Client: The target is a PqqD family protein from Holophagaceae, possibly just one domain of it: MAGLSLDAFMALVPVQAVACERLEDGRAVLLRPKFTSPRLAWLQKRLPKPHFRVRLDVRGSFIWDAIDGRRTVREVVEAVRAGLGPEAEPVEERAVAFLHHLVSGRFVRLETPTIPAATRILES

The starting binder is a nanobody, numbered sequentially along its chain: QVQLVESGGGLVQAEGSLRLSCLVSGDISPSGTLGWYRQAPGKQREFVARIFFEDLTDYADSVRGRFTISKDNSKKTLYLQMGSLQPEDTAVYYCRLLDFREYWGQGTQVTVSS

Co-folded model of the target and the binder:
């Protein structure tokens, strides 16, 4: 299957698609529903533990927190670079791979920018 | 421990095609970034193509449209299909894995004659 190009991926806007809890040390725990089909929604509601719990490490939690539904993937990568410093290198490859994992696992969905790229300015 | 073993290099005529393989062995996450780099005599190693996790790809401009990266997870093998080869594609081609650590293969020679 032909894959999405890196350039196209970098221009999209990641959006958190699951609920999140916090460990006492601030790390994120992502809550993915055990059933995602609408046909099984009634079963999902009746489960005593209706979610898979996925714990992120410190770096993964930082990347998760940079996904604000307004930044493009490229802007998320730059926020991660700024926040984690040189020990995160190669930050682009690591963050892109991690973000692609989150998309594939349905923890994150991708959207096109709501404001044309030509009018986007630095966010901070 | 992780090992990367390239194969499929050789001598090929200009405009020809070649397929490189890289067998990935050891205890690795299937989620790493796999890629191909090359080094021509007297030049620094340069990026050729990579695949992030499952199917997100990136190519150097010099090979875009001529080379195709792919992988087969069941065989733990990364491929580079090289078409429309030119003498300037002559190099040692290296397989790379970026997981927790960075791993490199020993390389395979590709020689394109005019």
């Amino acid at each position: 299957m032909a894959g999405l190009s890196l350039d196209a991926f970098m221009a999209l806007v990641p959006v958190q698609a699951v609920a999140c809890e916090r460990l006492e040390d601030g790390r994120a725990v992502l809550l993915r529903p055990k059933f995602t089909s609408p046909r099984l929604a009634w079963l999902q509601k009746r489960l005593p533990k209706p979610h898979f719990r996925v714990r992120l490490d410190v770096r993964g939690s930082f990347i998760w927190d940079a996904i604000d539904g307004r930044r493009t993937v490229r802007e998320v990568v730059e926020a991660v670079r700024a926040g984690l410093g040189p020990e995160a290198e190669p930050v682009e490859e690591r963050a892109v791979a991690f973000l692609h994992h989150l998309v594939s696992g349905r923890f994150v969905r991708l959207e096109t920018p709501t404001i044309p790229a030509a009018t986007r300015i630095l966010e901070s | 421990q992780v090992q990367l073993v390239e194969s499929g290099g050789g001598l090929v005529q200009a405009e020809g095609s070649l397929r490189l393989s890289c067998l990935v062995s050891g205890d690795i996450s299937p989620s790493g970034t796999l890629g191909w780099y090359r080094q021509a005599p007297g030049k620094q190693r340069e990026f050729v193509a990579r695949i992030f996790f499952e199917d997100l790809t990136d190519y150097a401009d010099s090979v875009r449209g001529r080379f195709t990266i792919s992988k087969d997870n069941s065989k733990k093998t990364l491929y580079l299909q090289m078409g429309s080869l030119q003498p300037e594609d002559t190099a040692v081609y290296y397989c790379r894995l970026l997981d927790f650590r960075e791993y490199w293969g020993q390389g395979t020679q590709v020689t394109v004659s005019s």

Where do they meet?

Consultant: The binder's CDR2 lies against the target's N-terminal stretch, G3 to F9, and a helix running through E93, V96, A97, H100 and H101. CDR3 reaches the target's P90, E93 and R94, while CDR1 touches H101. All structures and changes in binding here are computed, and none is measured.

Client: The first step edits the binder from S to T at position 31 in CDR1 and R to N at 50 in CDR2. S31 touches the target's H101, and R50 forms a salt bridge with its E93. What happens?

Consultant: The variant comes out far behind in the prediction, with no reliable placement on the target. Asparagine cannot replace arginine's charge or reach, a likely cost, though both edits may contribute.

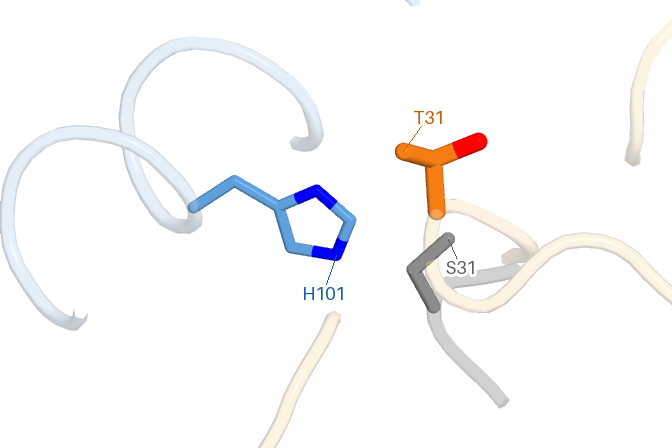
S to T at position 31 beside the target's H101, overlaid on the earlier pose, with the old side chain gray, the new one orange and the target blue. In every panel, a dashed line is a polar contact in that particular model; the text follows the consensus of the predictions, so the two can differ.

Client: What about F to Y at position 52 and L to R at 56? F52 rests against the target's L6, E93, V96 and A97, and L56 against its L4, S5, F9 and H100.

Consultant: The modelled interaction gets much weaker, and the pose is uncertain. Both edits bring polar groups to largely hydrophobic surfaces, where they may be costly to bury.

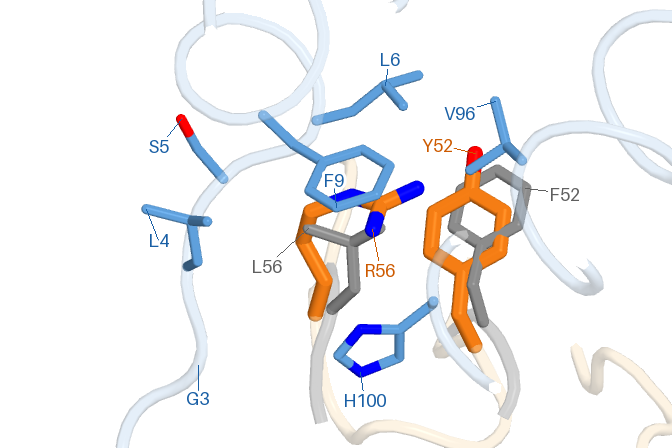
F to Y at position 52 and L to R at 56, overlaid on the earlier pose near the target's L4, L6, F9 and V96.

Client: Next come E to L at position 54 and F to D at 100, in CDR3. E54 grazes the target's H100 and S104, while the backbone of F100 hydrogen-bonds to its R94.

Consultant: This is predicted to be beneficial and becomes the running best. The contacts stay the same, so they don't explain the gain. Aspartate may suit the nearby positive R94, but either edit could be responsible.

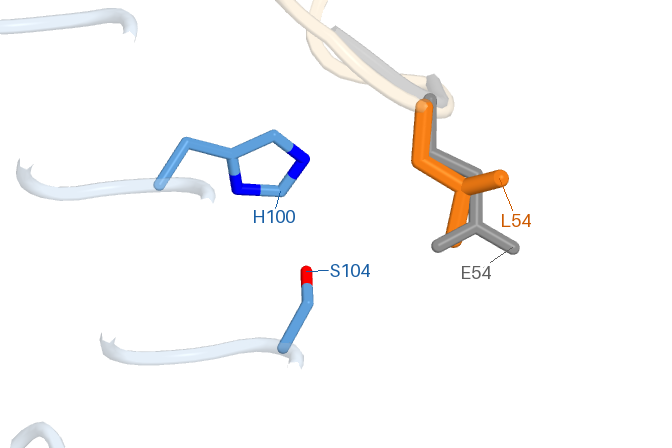
E to L at position 54, with the target's H100 and S104.

Client: Now take R to Y at position 50, F to R at 52, F to S at 53 and D to T at 55. R50 pairs with the target's E93, F52 covers its L6 and V96, F53 meets H100, H101 and S104, and D55 hydrogen-bonds to H100.

Consultant: The design is predicted to bind far more weakly, with no trustworthy pose. Removing a salt bridge while putting charge on a hydrophobic patch is a plausible cause.

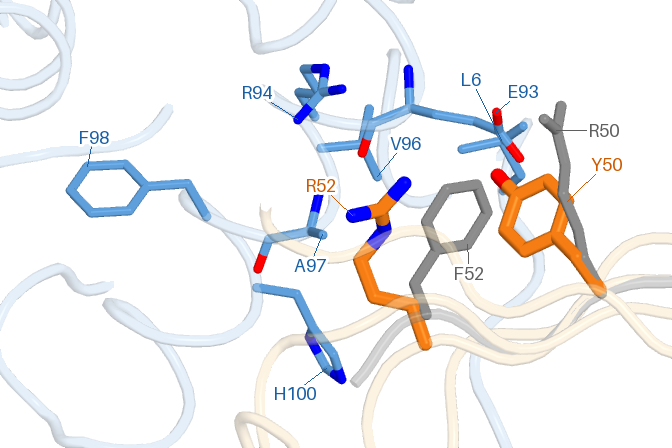
R to Y at position 50 and F to R at 52, overlaid on the earlier pose near the target's L6, E93 and V96.

Client: And R to S at position 50 with D to R at 100? R50 has its bridge to the target's E93, and D100 its backbone bond to R94.

Consultant: The pair is predicted to be strongly deleterious. S50 makes no lasting contact, and R100 only brushes the target's R94. The positive charge probably helps beside E93 and is repelled beside R94.

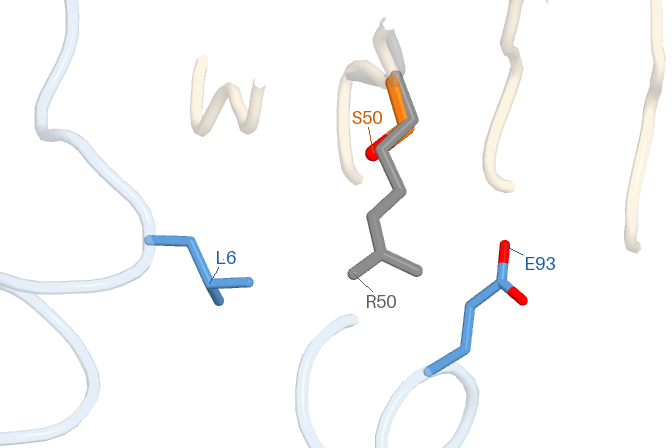
R to S at position 50, with the target's L6 and E93.

Client: Consider S to Y at position 31, F to Y at 53, D to E at 58 and L to T at 98. S31 and F53 both touch the target's H101, D58 its L6, and L98 its P90, E93 and R94.

Consultant: That falls far behind the running best in the prediction. No dependable pose emerges, so contacts cannot say why.

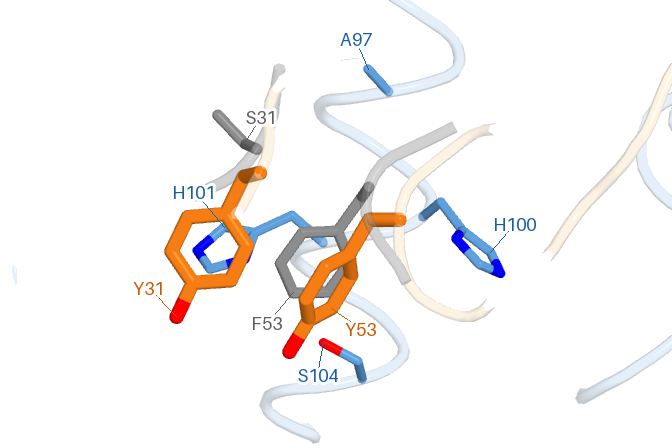
S to Y at position 31 and F to Y at 53, with the target's A97, H100 and H101.

Client: The next step has S to I at position 31, G to I at 32, T to V at 33 and F to S at 53. S31 touches the target's H101, G32 has no stable contact, T33 skims E93 and A97, and F53 meets H100, H101 and S104.

Consultant: The modelled interaction gets stronger, and these edits carry forward. I31 lies against the target's A97, F98 and H101, I32 grazes A97, and V33 sits against E93. S53 touches H100 and hydrogen-bonds to the backbone of A97. Shrinking position 53 may make room for a more hydrophobic CDR1, though no edit is isolated.

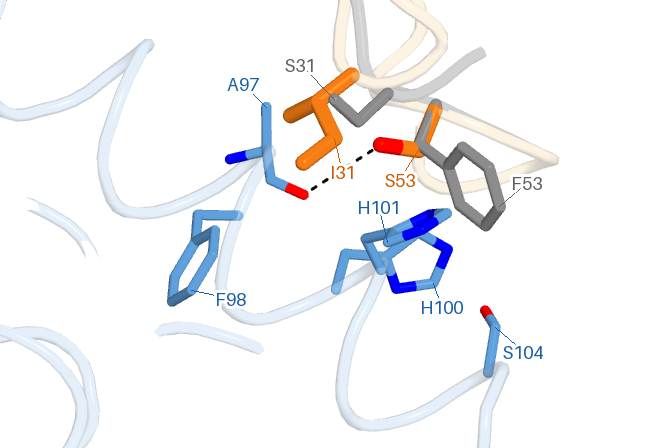
S to I at position 31 and F to S at 53, with the target's A97, F98, H100 and H101.

Client: How about D to H at position 55, L to Q at 56, T to E at 57 and L to K at 98? D55 bonds to the target's H100, L56 nestles by its F9, T57 pairs backbones with L4 and L6, and L98 meets P90, E93 and R94.

Consultant: Predicted binding is much weaker, and the placement is doubtful. Making both leucines polar probably sacrifices hydrophobic packing.

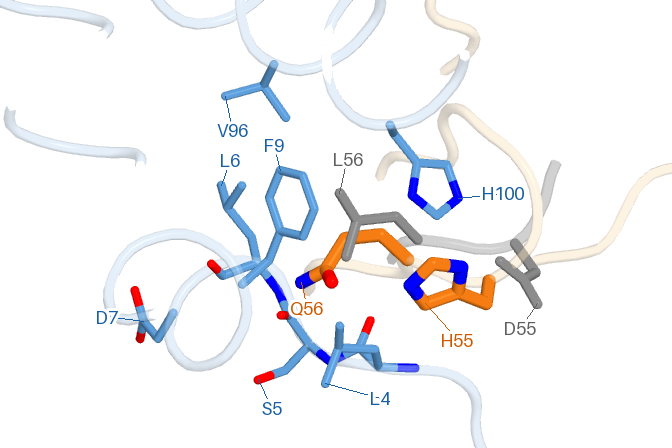
D to H at position 55 and L to Q at 56, overlaid on the earlier pose near the target's L4, F9 and H100.

Client: Suppose we take L to M at position 56 and R to H at 96, in CDR3. L56 contacts the target's L4, S5, L6, F9 and H100, and R96 forms another salt bridge with its E93.

Consultant: It comes out far behind in the prediction. M56 keeps those neighbors except L4, while H96 hardly reaches E93. The binder's S53 and L54 gain contact with the target's H101, but its D55 lets go of H100. Losing the bridge to a shorter, mostly neutral histidine is a likely cost.

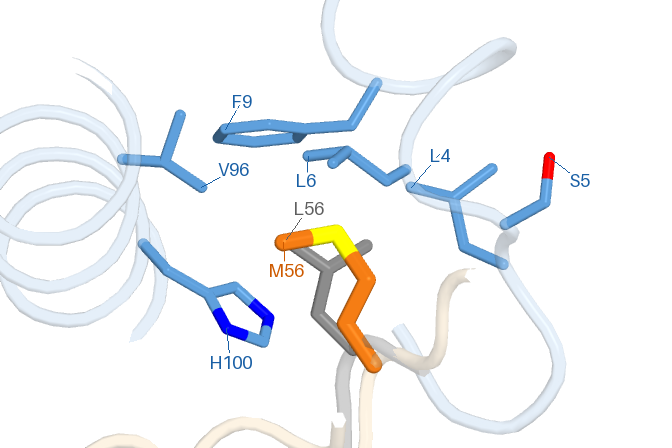
L to M at position 56, with the target's L4, L6, F9 and H100.

Client: What follows from P to S at position 30 and D to G at 55? P30 has no regular partner, and D55 hydrogen-bonds to the target's H100.

Consultant: This design is predicted to bind more tightly and is the new running best. S30 stays clear of the target, and G55 skims its G3 and L4. The binder's S53 now bonds to the target's H101, and L54 lies against H100 and H101, while I31 loses its contacts. Glycine may ease the CDR2 turn, but similar new contacts appear in the previous step, so they alone don't explain the gain.

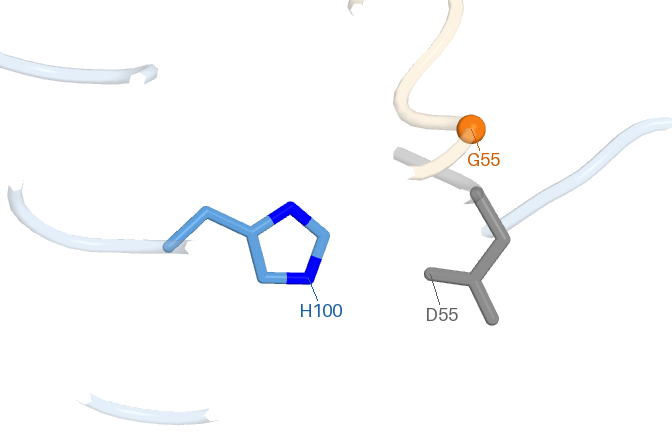
D to G at position 55, with the target's H100.

Client: Then there is T to L at position 57 with L to F at 98. T57 pairs backbones with the target's L4 and L6, and L98 touches its P90 and E93.

Consultant: The predicted effect is neutral, so the running best stays. L57 keeps the pairing, which needs no particular side chain, and adds the target's G3. The binder's F98 meets P90 and R94, but its D99 and D100 lose their backbone bonds to R94. Gains and losses may cancel.

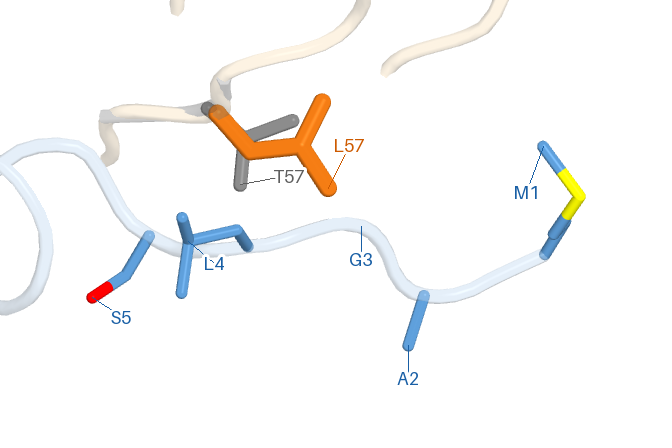
T to L at position 57, with the target's M1 to S5.

Client: And L to F at position 56 with D to T at 58? L56 touches the target's L4, F9 and H100, while D58 touches its L6, close to the like-charged D7.

Consultant: The modelled interaction weakens. F56 trades the target's L4 for S5 and L6, and T58 scarcely meets L6. The binder's T57 loses its bond to L4, F52 its contact with L6, and R50 a bridge it has acquired to the target's E92. The larger ring may displace CDR2, outweighing any relief of repulsion.

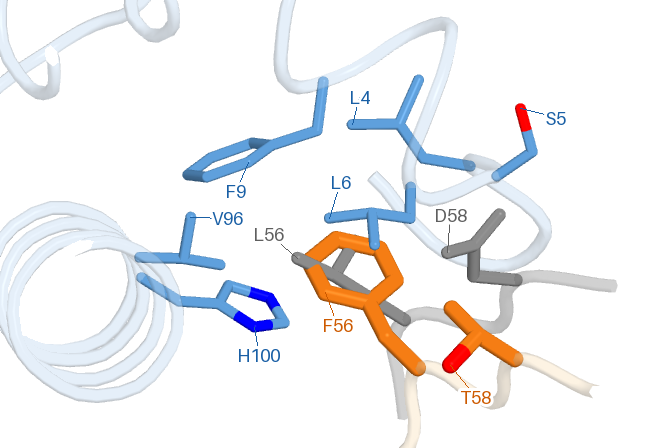
L to F at position 56 and D to T at 58, with the target's L4, L6, F9 and H100.

Client: Take I to Y at position 32 and L to P at 54. I32 now rests on the target's R94, and L54 on its H100 and H101.

Consultant: These are predicted to be deleterious. Y32 only brushes the target's A97, and P54 shifts to H100 and S104. The binder's I31 regains its contacts, but S53 and D100 lose their hydrogen bonds. Proline may distort the turn, or tyrosine may fit poorly.

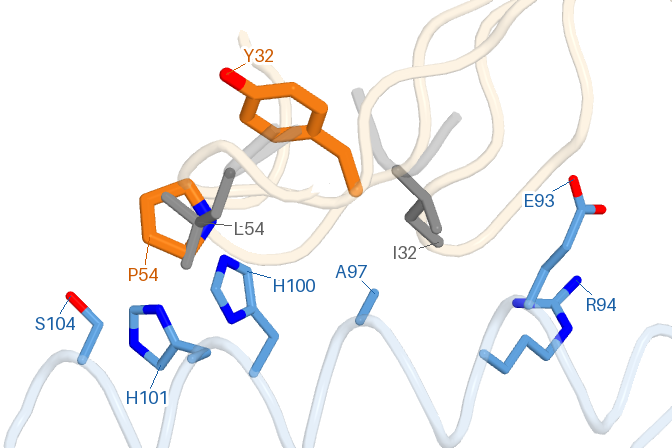
I to Y at position 32 and L to P at 54, with the target's R94, A97, H100 and H101.

Client: What of I to K at position 32, L to S at 54, D to M at 58 and L to F at 98? The old residues respectively meet the target's R94, its H100 and H101, its L6, and its P90 and E93.

Consultant: The prediction puts this far behind, without a credible pose. Lysine may be repelled by the target's R94, and serine offers its histidines less surface.

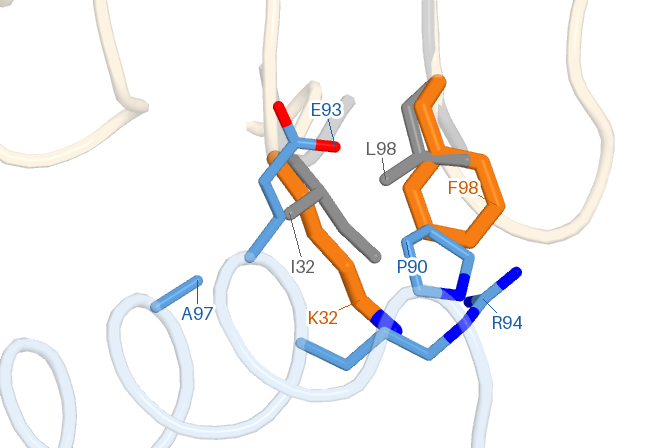
I to K at position 32 and L to F at 98, overlaid on the earlier pose near the target's P90, E93 and R94.

Client: Now pair F to Y at position 52 with L to I at 54. F52 covers the target's L6, E93, V96 and A97, and L54 its H100 and H101.

Consultant: The variant is predicted to bind more weakly. Y52 loses the target's A97, and both I54 and S53 lose its H101. An added hydroxyl or a shifted branch seems enough to disturb a close fit.

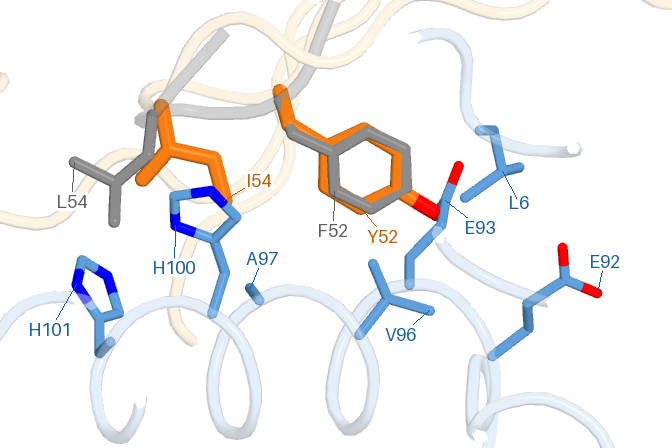
F to Y at position 52 and L to I at 54, with the target's L6, V96, A97, H100 and H101.

Client: How do R to F at position 50 and G to I at 55 fare? R50 bridges the target's E92 and E93, and G55 skims its G3 and L4.

Consultant: The modelled interaction gets far weaker, and the pose is unreliable. Phenylalanine cannot pair with glutamates, and isoleucine may strain the turn.

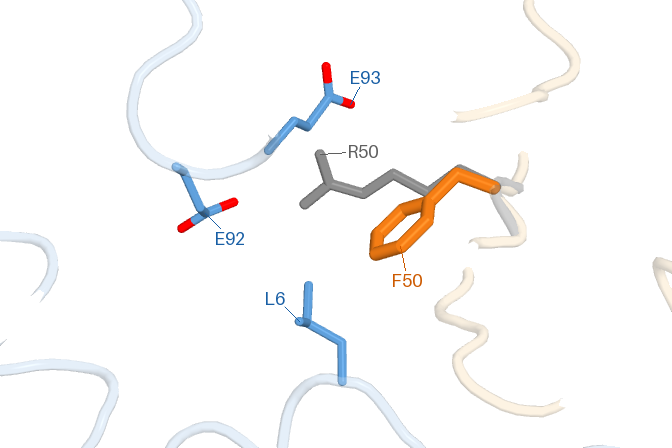
R to F at position 50, overlaid on the earlier pose near the target's L6, E92 and E93.

Client: And R to I at position 50 with D to E at 99? R50 has those same bridges, and the backbone of D99 bonds to the target's R94.

Consultant: That is predicted to be strongly deleterious, with no convincing placement. The edit at 99 keeps its charge, so losing arginine is the likelier cause.

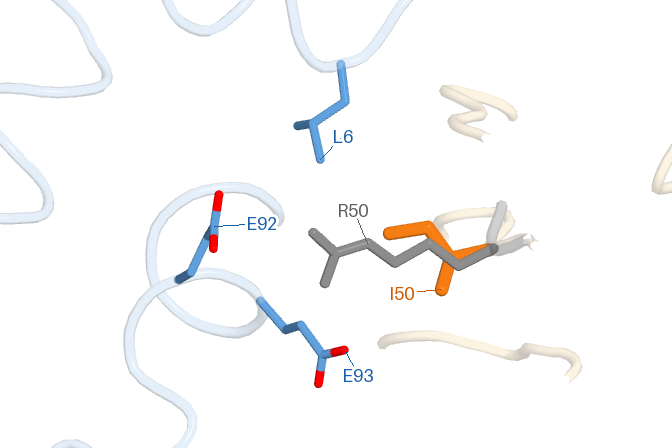
R to I at position 50, with the target's L6, E92 and E93.

Client: What about R to N at position 96 and L to F at 98? R96 bridges the target's E93, and L98 touches its P90 and E93.

Consultant: It comes out behind in the prediction. N96 has no lasting contact. The binder's F98 meets the target's P90, E93 and R94, but the CDR3 backbone bonds to R94 disappear. Since the edit at 98 also belongs to the neutral step, the missing bridge is the likelier cost.

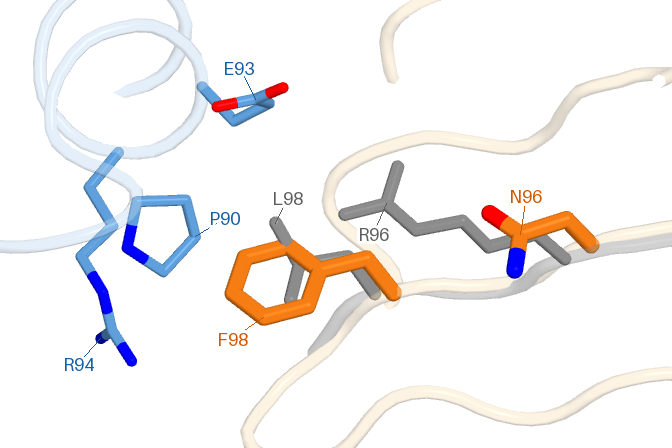
R to N at position 96 and L to F at 98, with the target's P90, E93 and R94.

Client: Which design is best overall?

Consultant: The one carrying S30, I31, I32, V33, S53, L54, G55 and D100. It comes out far ahead of the start in the prediction, with a confidently modelled interface: QVQLVESGGGLVQAEGSLRLSCLVSGDISSIIVLGWYRQAPGKQREFVARIFSLGLTDYADSVRGRFTISKDNSKKTLYLQMGSLQPEDTAVYYCRLLDDREYWGQGTQVTVSS

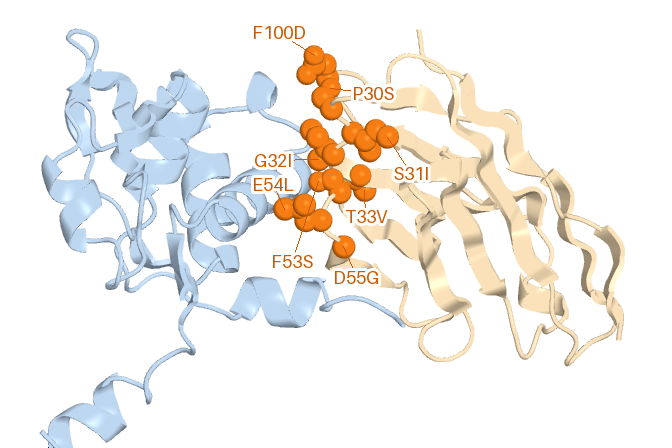
The final complex, with the target pale blue, the binder pale orange and side chains that differ from the start as orange spheres.

Client: So what does this target want?

Consultant: The predictions favor arginines at binder positions 50 and 96, facing the target's E93, with R50 also reaching E92. They favor phenylalanine at 52 against the target's L6, V96 and A97, leucine at 56 by its L4 and F9, and backbone pairing from 57 to L4 and L6. Near the target's histidines, the preferred turn has serine at 53, leucine at 54 and glycine at 55. Aliphatic side chains at binder positions 32, 33 and 98 suit the stretch from P90 to R94, and aspartates at 99 and 100 hold R94 through their backbones.

The predictions argue against losing either arginine, adding polarity or bulk at 52 or 56, and placing positive charge near the target's R94. Because every step combines edits, each single-position preference remains an inference.